# Reading a Nanobody Interface, One Swap at a Time

Target, naphthalene 1,2-dioxygenase from *Paraburkholderia aromaticivorans* (the chain shown may be one domain of it): MQESALFIGNLTDIADQDVSRFNVHGVDIAVYRVGDEVFATSNICTHGKAFLSDGYFENFEIECPLHQGRFDVRSGAALCKPLTEDLATYRVEIVEGHVYLEFPCSNN

Starting design, a nanobody numbered sequentially along the chain shown: QVQLVESGGGLVQAGGSLRLSCTASGRDFSTLIMAWFRQAPGKERDRVSAISKSGDRTWYHDSVKGRFTISRDNAKNTVYLQMNSLKPEDTAVYYCAAFAPDDDDPLILHIYWGQGTQVTVSS

Predicted structure:
Amino acid sequence: MQESALFIGNLTDIADQDVSRFNVHGVDIAVYRVGDEVFATSNICTHGKAFLSDGYFENFEIECPLHQGRFDVRSGAALCKPLTEDLATYRVEIVEGHVYLEFPCSNN
Amino acid sequence: QVQLVESGGGLVQAGGSLRLSCTASGRDFSTLIMAWFRQAPGKERDRVSAISKSGDRTWYHDSVKGRFTISRDNAKNTVYLQMNSLKPEDTAVYYCAAFAPDDDDPLILHIYWGQGTQVTVSS
């Protein structure tokens, strides 16, 4: 089984305990760092057209700035009202301090 | 194309040890960064350990530091994970992974996965 990933930056350049915004092949991505762990979701809140990178990130949860709904960034799970849909998540690989975002080789 | 075959999984009592092996073929093994991942039921696949091409640098997740040791034998195209002092929390399917830069675009990383080997640690 083969997958491909795109370099998005060095771990040391990604703000720890915070969310950062990336454009990866035209997709708006929110990237979250907790120490040596990095997670990635769609940057677009499922409830409305708000950027999660503008929200509040704490304890593996991202709060949407529009309606203060929360998602678990590890699974994308919607945790409370008014949220009804989970976020898309993307697997992140960290290889020798380099952070890569995984995407399917066939792009679908 | 890289093919990875894991072996060495099984059932062991807490406090016991297992050694996992992963043999690579299809590409020069000395050019691959190798890693072990694991996936417990209902959880995401987690990074466990990684080792540089030459074996001179290693990385371990905090939950396994001091208990697990990654090593490689480039002459045998094989990466190993020695797992000591096993706990029930270590129960998972363990996957071997290989990382190779794209030949043309250094920003693209290819990731090859084995089929996994089950490790079950009973109390």

Structures and outcomes alike are computed: each change in binding is judged by how a structure prediction model rates the interface, and nothing here is measured in a lab.

## Step 1: F99->L and L109->M

Both swaps sit in CDR3, the binder's longest loop. In the starting design, which is the first current lead, F99 packs against the target's V95. L109 packs on the target's Y100, and its backbone hydrogen-bonds with the backbone of A5.

Binding after F99->L and L109->M is predicted to be much weaker, so the starting design stays the lead. The model no longer settles on a trustworthy placement for the binder, and the new contacts cannot be read. One plausible factor is that leucine gives up the flat aromatic ring that F99 lays against V95. The swaps came together, so neither can be blamed alone.

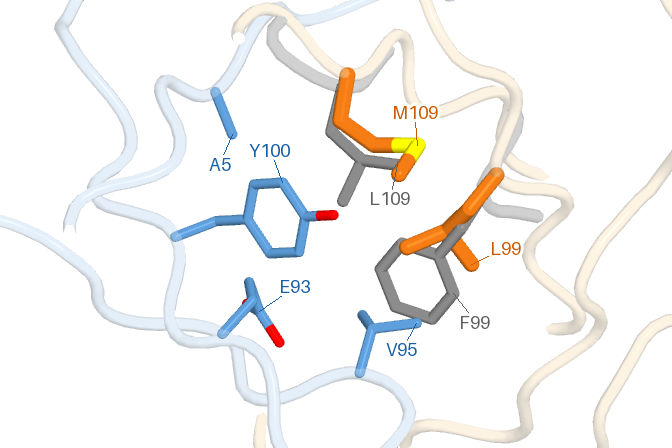
Close-up of F99->L and L109->M, with the old side chains in gray, the new ones in orange and the target's A5, E93, V95 and Y100 in blue. Only one of the repeated predictions is pictured each time, with dashes for its possible hydrogen bonds; only those that persist from model to model count as bonds in the text.

## Step 2: L107->I and Y112->F

Again both positions are in CDR3. L107 packs on the target's F7 and pairs with it backbone to backbone. Y112 rests against the target's Q2.

Carrying L107->I and Y112->F, the binder forms a predicted interaction with the target that matches that of the current lead, which therefore stays in place. I107 keeps both the packing and the backbone hydrogen bond with F7, and F112 still packs on Q2. Isoleucine is about as large and as greasy as leucine, which probably explains why F7 is served equally well.

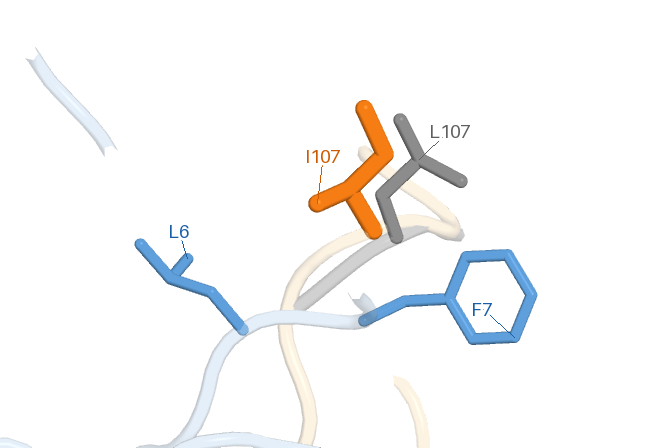
Close-up of L107->I, with the target's L6 and F7 drawn.

## Step 3: F99->E and L109->P

This step returns to the two positions of step 1 with different chemistry. F99 packs on the target's V95; L109 packs on Y100 and shares a backbone hydrogen bond with A5.

The F99->E and L109->P pair, compared with the current lead, is predicted to reduce affinity for the target sharply. The lead is unchanged. No reliable pose emerges, so there are no new contacts to compare. Proline lacks the backbone N–H that other residues have, which limits its backbone hydrogen bonding and may make it a poor fit beside A5. The glutamate could contribute too, and the pair does not separate them.

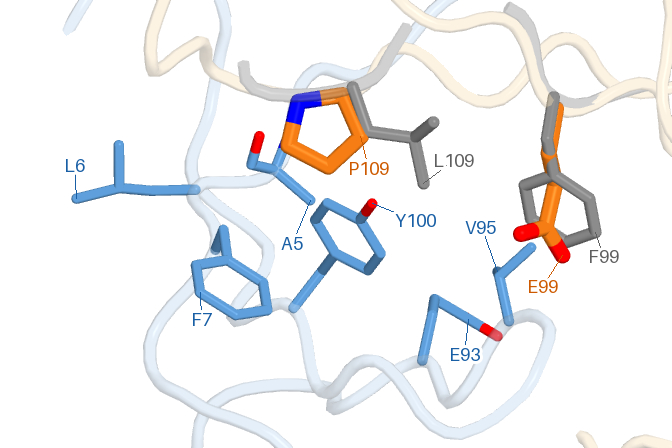
Close-up of F99->E and L109->P, the variant laid onto the earlier design's pose, with the target's A5, L6, F7, E93, V95 and Y100 drawn.

## Step 4: S52->T and L107->I

S52 lies in CDR2 and only grazes the target's E96. L107, in CDR3, packs on F7 and hydrogen-bonds with it through the backbone.

The interface with the target after S52->T and L107->I is plausibly far less stable, according to the model, and the current lead is kept. The predicted placement is too uncertain to interpret. L107->I was neutral alongside Y112->F in step 2, so attention shifts to S52->T or to the combination. Still, S52 makes so little contact that the contacts do not explain a drop this large.

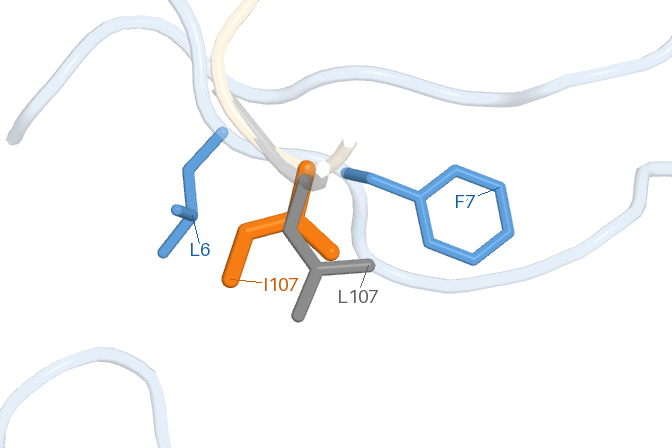
Close-up of L107->I, with the target's L6 and F7 drawn.

## Step 5: F99->K and I111->L

F99 packs on the target's V95. I111, near the end of CDR3, packs on the target's E93 and E102 and pairs through its backbone with E3.

Of the two, the current lead and the F99->K, I111->L variant, the better predicted binder of the target is the current lead, by a wide margin. It remains in place. The variant's pose is not dependable enough to show what K99 or L111 touches. A likely contributor is the lysine, which puts a charged, flexible chain where an aromatic ring met the greasy V95. I111->L is a gentler change, but it is not cleared by this test.

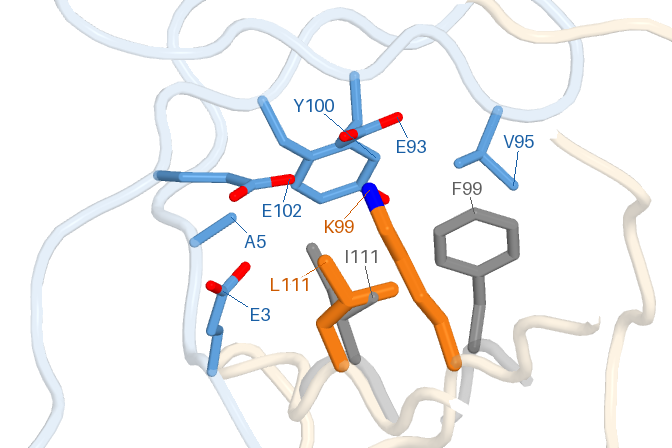
Close-up of F99->K and I111->L, the variant laid onto the earlier design's pose, with the target's E3, A5, E93, V95, Y100 and E102 drawn.

## Step 6: I111->Y and Y112->L

These neighbors close CDR3. I111 packs on the target's E93 and E102 and hydrogen-bonds with E3 through the backbone, while Y112 packs on Q2.

Binding after I111->Y and Y112->L is predicted to be much weaker, and the lead does not change. The model cannot place this variant with confidence. Tyrosine is bulkier than isoleucine and may not fit the space at 111, though the swap at 112 could share the responsibility.

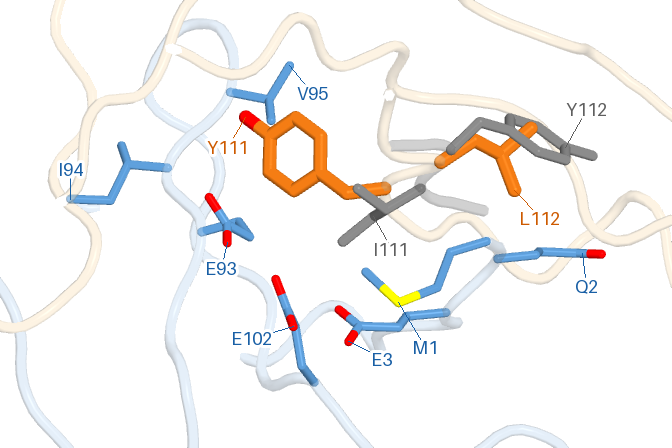
Close-up of I111->Y and Y112->L, the variant laid onto the earlier design's pose, with the target's M1, Q2, E3, E93, I94, V95 and E102 drawn.

## Step 7: I33->V and W59->S

I33 is in CDR1 and packs on the target's V95 and E96. W59 is in CDR2, at the margin, with a faint contact to the target's D36.

Carrying I33->V and W59->S, the binder forms an interaction with the target that is predicted to be stronger than that of the current lead. This variant becomes the new lead, so V33 and S59 are carried forward. V33 keeps the contacts with V95 and E96, and S59 has no lasting contact. Valine is slightly smaller than isoleucine but just as nonpolar, so it plausibly still suits V95. Which swap brings the gain is not resolved.

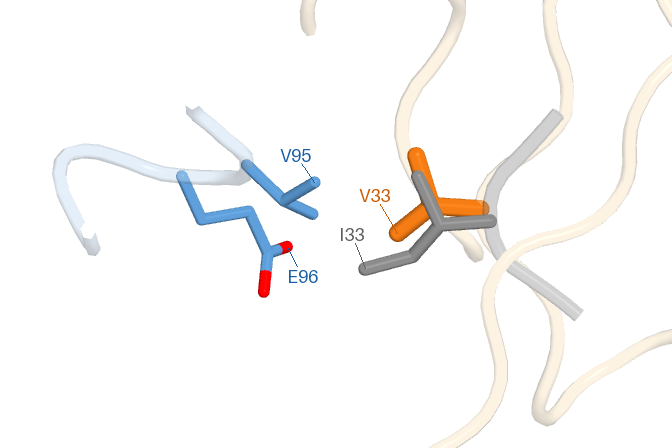
Close-up of I33->V, with the target's V95 and E96 drawn.

## Step 8: L107->D and H110->N

L107 packs on the target's F7 and pairs with its backbone. H110, also in CDR3, hydrogen-bonds to the target's Q2 and S4.

The L107->D and H110->N pair, compared with the current lead, is predicted to reduce affinity for the target, plainly but without losing the pose. The lead holds. N110 keeps the hydrogen bonds to Q2 and S4. D107 keeps the backbone hydrogen bond with F7 but loses the packing. A charged side chain is a poor partner for a phenylalanine ring, which is the likeliest reason for the decline.

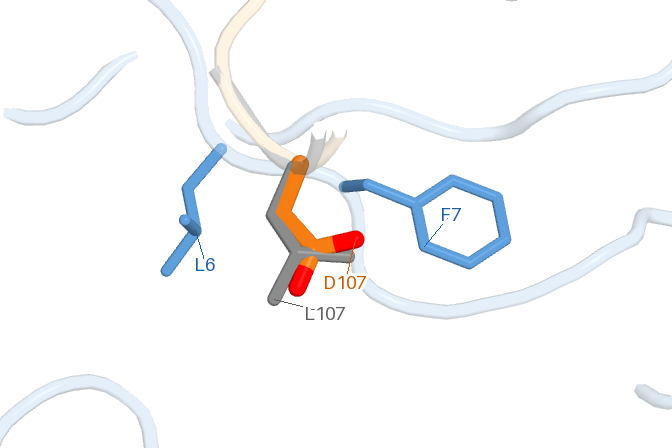
Close-up of L107->D, with the target's L6 and F7 drawn.

## Step 9: F99->W and I108->M

In the current lead, F99 packs on the target's E93 as well as V95. I108, also in CDR3, has only slight contact with S4, A5 and L6.

The interface with the target after F99->W and I108->M is plausibly much less stable, by the model's estimate, and the lead stands. No placement is firm enough to read. Tryptophan stays aromatic but is larger than phenylalanine, so crowding at 99 is possible. I108->M remains a second, untested suspect.

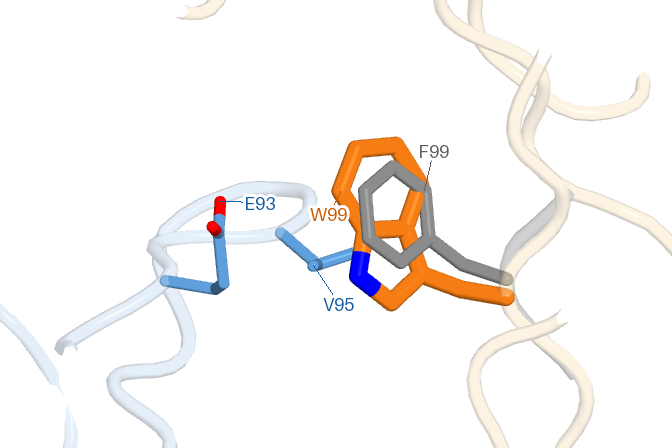
Close-up of F99->W, with the target's E93 and V95 drawn.

## Step 10: L109->Y and Y112->W

L109 packs on the target's Y100 and hydrogen-bonds with A5 through the backbone. Y112 packs on Q2.

Of the two, the current lead and the L109->Y, Y112->W variant, the better predicted binder of the target is clearly the current lead, which is retained. The variant's pose is unreliable. Both swaps add bulk, and the space around Y100 or Q2 may not accommodate it.

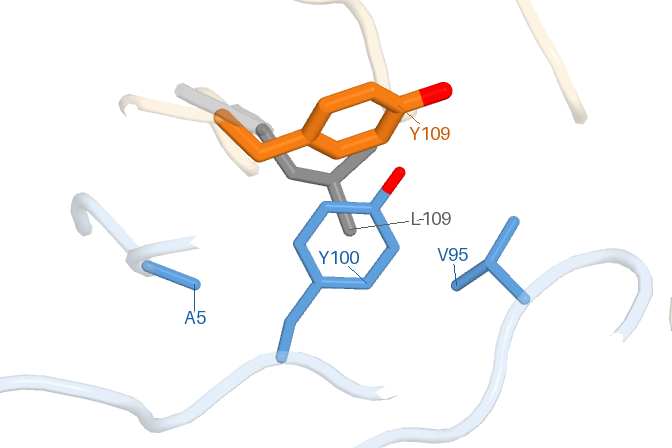
Close-up of L109->Y, with the target's A5, V95 and Y100 drawn.

## Step 11: V33->I and Y112->K

V33, carried forward from step 7, packs on the target's V95 and E96. Y112 packs on Q2.

Binding after V33->I and Y112->K is predicted to be much weaker, so V33 and Y112 both stay. The model gives no dependable pose. Isoleucine occupied position 33 in the starting design, which did have a readable interface, so the contacts alone do not explain the size of this fall.

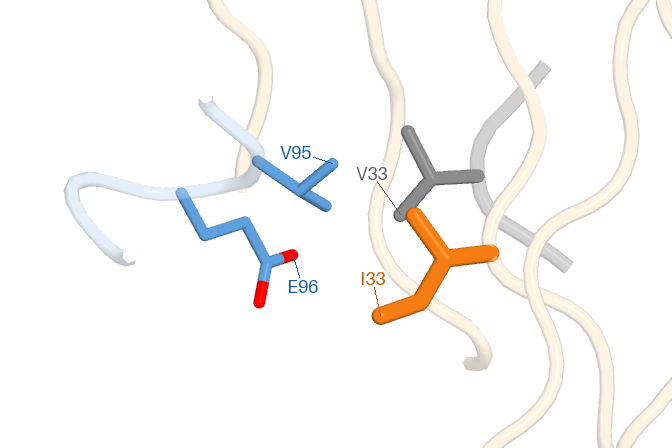
Close-up of V33->I, with the target's V95 and E96 drawn.

## Step 12: L107->S and L109->R

Two CDR3 leucines change together. L107 packs on the target's F7 and L109 on its Y100, and each also makes a backbone hydrogen bond, with F7 and A5 respectively.

Carrying L107->S and L109->R, the binder forms an interaction with the target that is predicted to be far weaker than that of the current lead. The lead is unchanged, and the variant's contacts cannot be read. The pair trades two greasy side chains for a small polar one and a charged one, which probably costs packing against F7 and Y100.

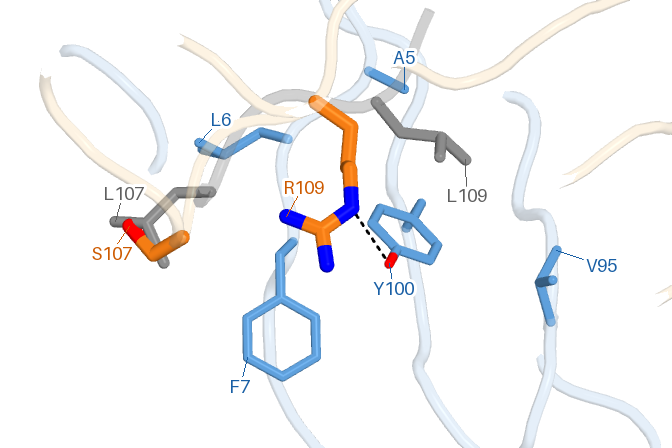
Close-up of L107->S and L109->R, with the target's A5, L6, F7, V95 and Y100 drawn.

## Step 13: K53->W and I111->Y

K53, in CDR2, has a marginal contact with the target's E96. I111 now packs on the target's E3 and E102 and keeps its backbone hydrogen bond with E3.

The K53->W and I111->Y pair, compared with the current lead, is predicted to reduce affinity for the target by a large amount. The lead stays. Once more the pose is too doubtful to interpret. I111->Y also accompanied a steep predicted drop in step 6, which fits the idea that tyrosine is too bulky here, though a different partner swap was present each time.

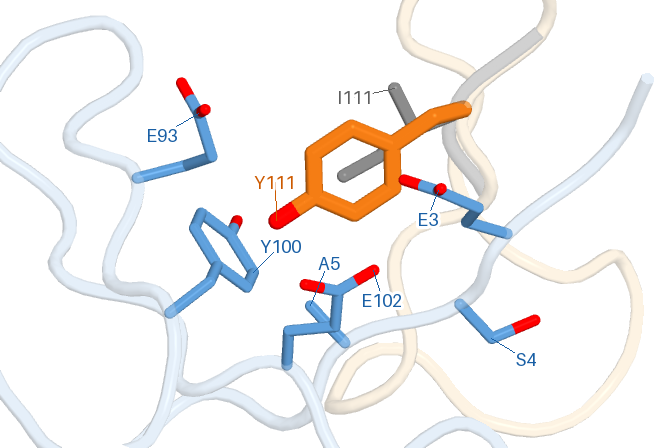
Close-up of I111->Y, with the target's E3, S4, A5, E93, Y100 and E102 drawn.

## Step 14: F99->Y and P101->L

F99 packs on the target's E93 and V95. P101, two residues further along CDR3, has no lasting contact with the target.

The interface with the target after F99->Y and P101->L is plausibly more stable, as modelled, and this variant becomes the current lead. Y99 keeps the packing on E93 and V95 and adds a hydrogen bond to E93, while L101 now packs on Y100. Elsewhere, I111 regains packing on E93 as the framework residue F37 loses it. Tyrosine keeps phenylalanine's ring and adds a hydroxyl, which suits a site where a greasy residue lies beside an acidic one. The two swaps are not separated.

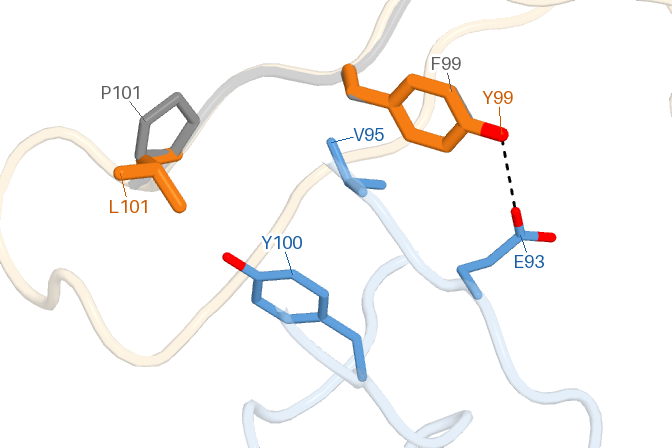
Close-up of F99->Y and P101->L, with the target's E93, V95 and Y100 drawn.

## Step 15: R57->Q and Y112->N

R57, in CDR2, has no lasting contact with the target. Y112 packs on Q2.

Of the two, the current lead and the R57->Q, Y112->N variant, the better predicted binder of the target is the variant, and it takes over as lead. Q57 still touches nothing steadily. N112 packs on Q2 and also hydrogen-bonds to it, while H110 gives up its own hydrogen bond to Q2. Asparagine's polar amide is a natural match for glutamine, a likely part of the gain, though R57->Q may also contribute.

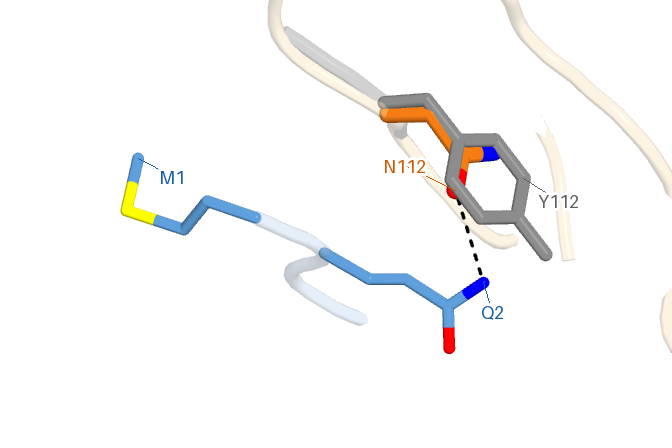
Close-up of Y112->N, with the target's M1 and Q2 drawn.

## Step 16: Y99->N and I111->P

Y99 packs on the target's E93 and V95 and hydrogen-bonds to E93. I111 packs on E93 and pairs through its backbone with E3.

Binding after Y99->N and I111->P is predicted to be much weaker, and the lead keeps both original residues. The variant has no trustworthy placement. Asparagine lacks an aromatic ring to pack on V95, and that loss may matter; the proline at 111 is an equally open suspect.

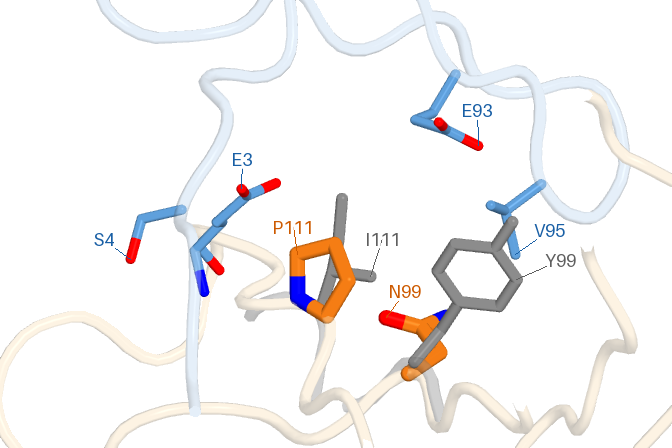
Close-up of Y99->N and I111->P, the variant laid onto the earlier design's pose, with the target's E3, S4, E93 and V95 drawn.

## Step 17: L107->F and N112->R

L107 packs on the target's F7 and shares a backbone hydrogen bond with it. N112 packs on Q2 and hydrogen-bonds to it.

Carrying L107->F and N112->R, the binder forms an interaction with the target that is predicted to be weaker than that of the current lead, which is kept. F107 and R112 retain the contacts of the residues they replace. What disappears is the hydrogen bond from the framework residue W113 to the target's E3, which may account for part of the decline.

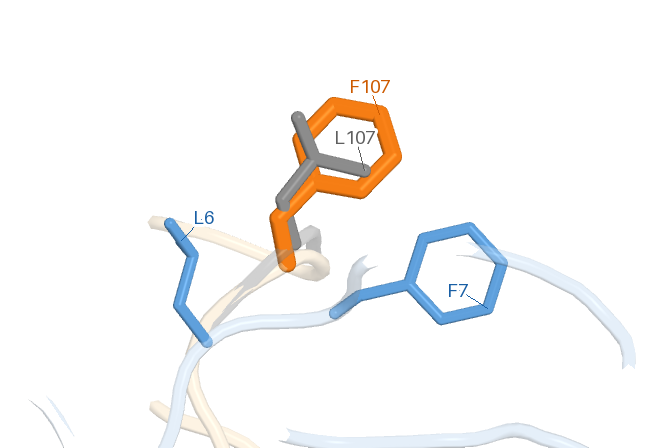
Close-up of L107->F, with the target's L6 and F7 drawn.

## The final design

The best design overall is the lead from step 15. It carries I33->V, R57->Q, W59->S, F99->Y, P101->L and Y112->N, and it is predicted to bind far better than the starting design. Confidence in its modelled interface is moderate.

Final design: QVQLVESGGGLVQAGGSLRLSCTASGRDFSTLVMAWFRQAPGKERDRVSAISKSGDQTSYHDSVKGRFTISRDNAKNTVYLQMNSLKPEDTAVYYCAAYALDDDDPLILHINWGQGTQVTVSS

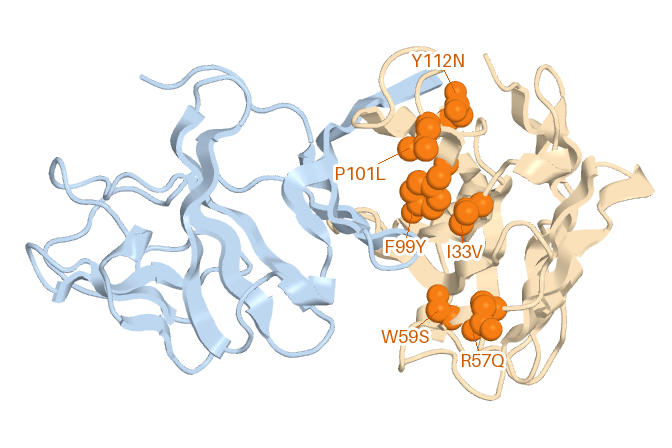
The whole final complex, with the target in pale blue, the binder in pale orange and the side chains that differ from the start as orange spheres.

## What this target wants from a binder

The predictions favor a CDR3 that lies along the target's first strand. Backbone hydrogen bonds from binder positions 107, 109, 111 and 113 meet the target's F7, A5, E3 and M1, and side chains fill in around them.

Position 107 wants a greasy, aliphatic side chain against F7. Leucine and isoleucine look interchangeable in step 2, aspartate loses the packing, and phenylalanine brings no predicted benefit in its one pairing. Position 109 is best left as leucine, facing Y100: methionine, proline, tyrosine and arginine all appear in pairs with steep predicted losses, though none was tried alone. The same caution applies at 111, where isoleucine outlasts leucine, tyrosine and proline.

Position 99 favors an aromatic ring of moderate size, with tyrosine the best seen, since it can pack on V95 and hydrogen-bond to E93. Leucine, tryptophan, asparagine and charged residues there all coincide with large predicted drops. Leucine at 101 adds packing on Y100, and a small nonpolar residue such as valine suits 33, beside V95 and E96.

At 112, next to Q2, asparagine is the best seen. Phenylalanine is tolerated in place of the original tyrosine, while leucine, tryptophan, lysine and arginine all arrive in weaker pairs. Histidine at 110 also supports this polar end through S4 and Q2. In the framework, R47 forms a salt bridge with the target's E93, and W113 packs on M1 and E3; neither was varied, so their contacts argue for keeping them without proving the need.

The main things to avoid are charge against F7 or V95, and extra bulk or proline at the central CDR3 positions. Because every step changed two residues, these remain predicted tendencies, and single swaps would be the natural way to test them.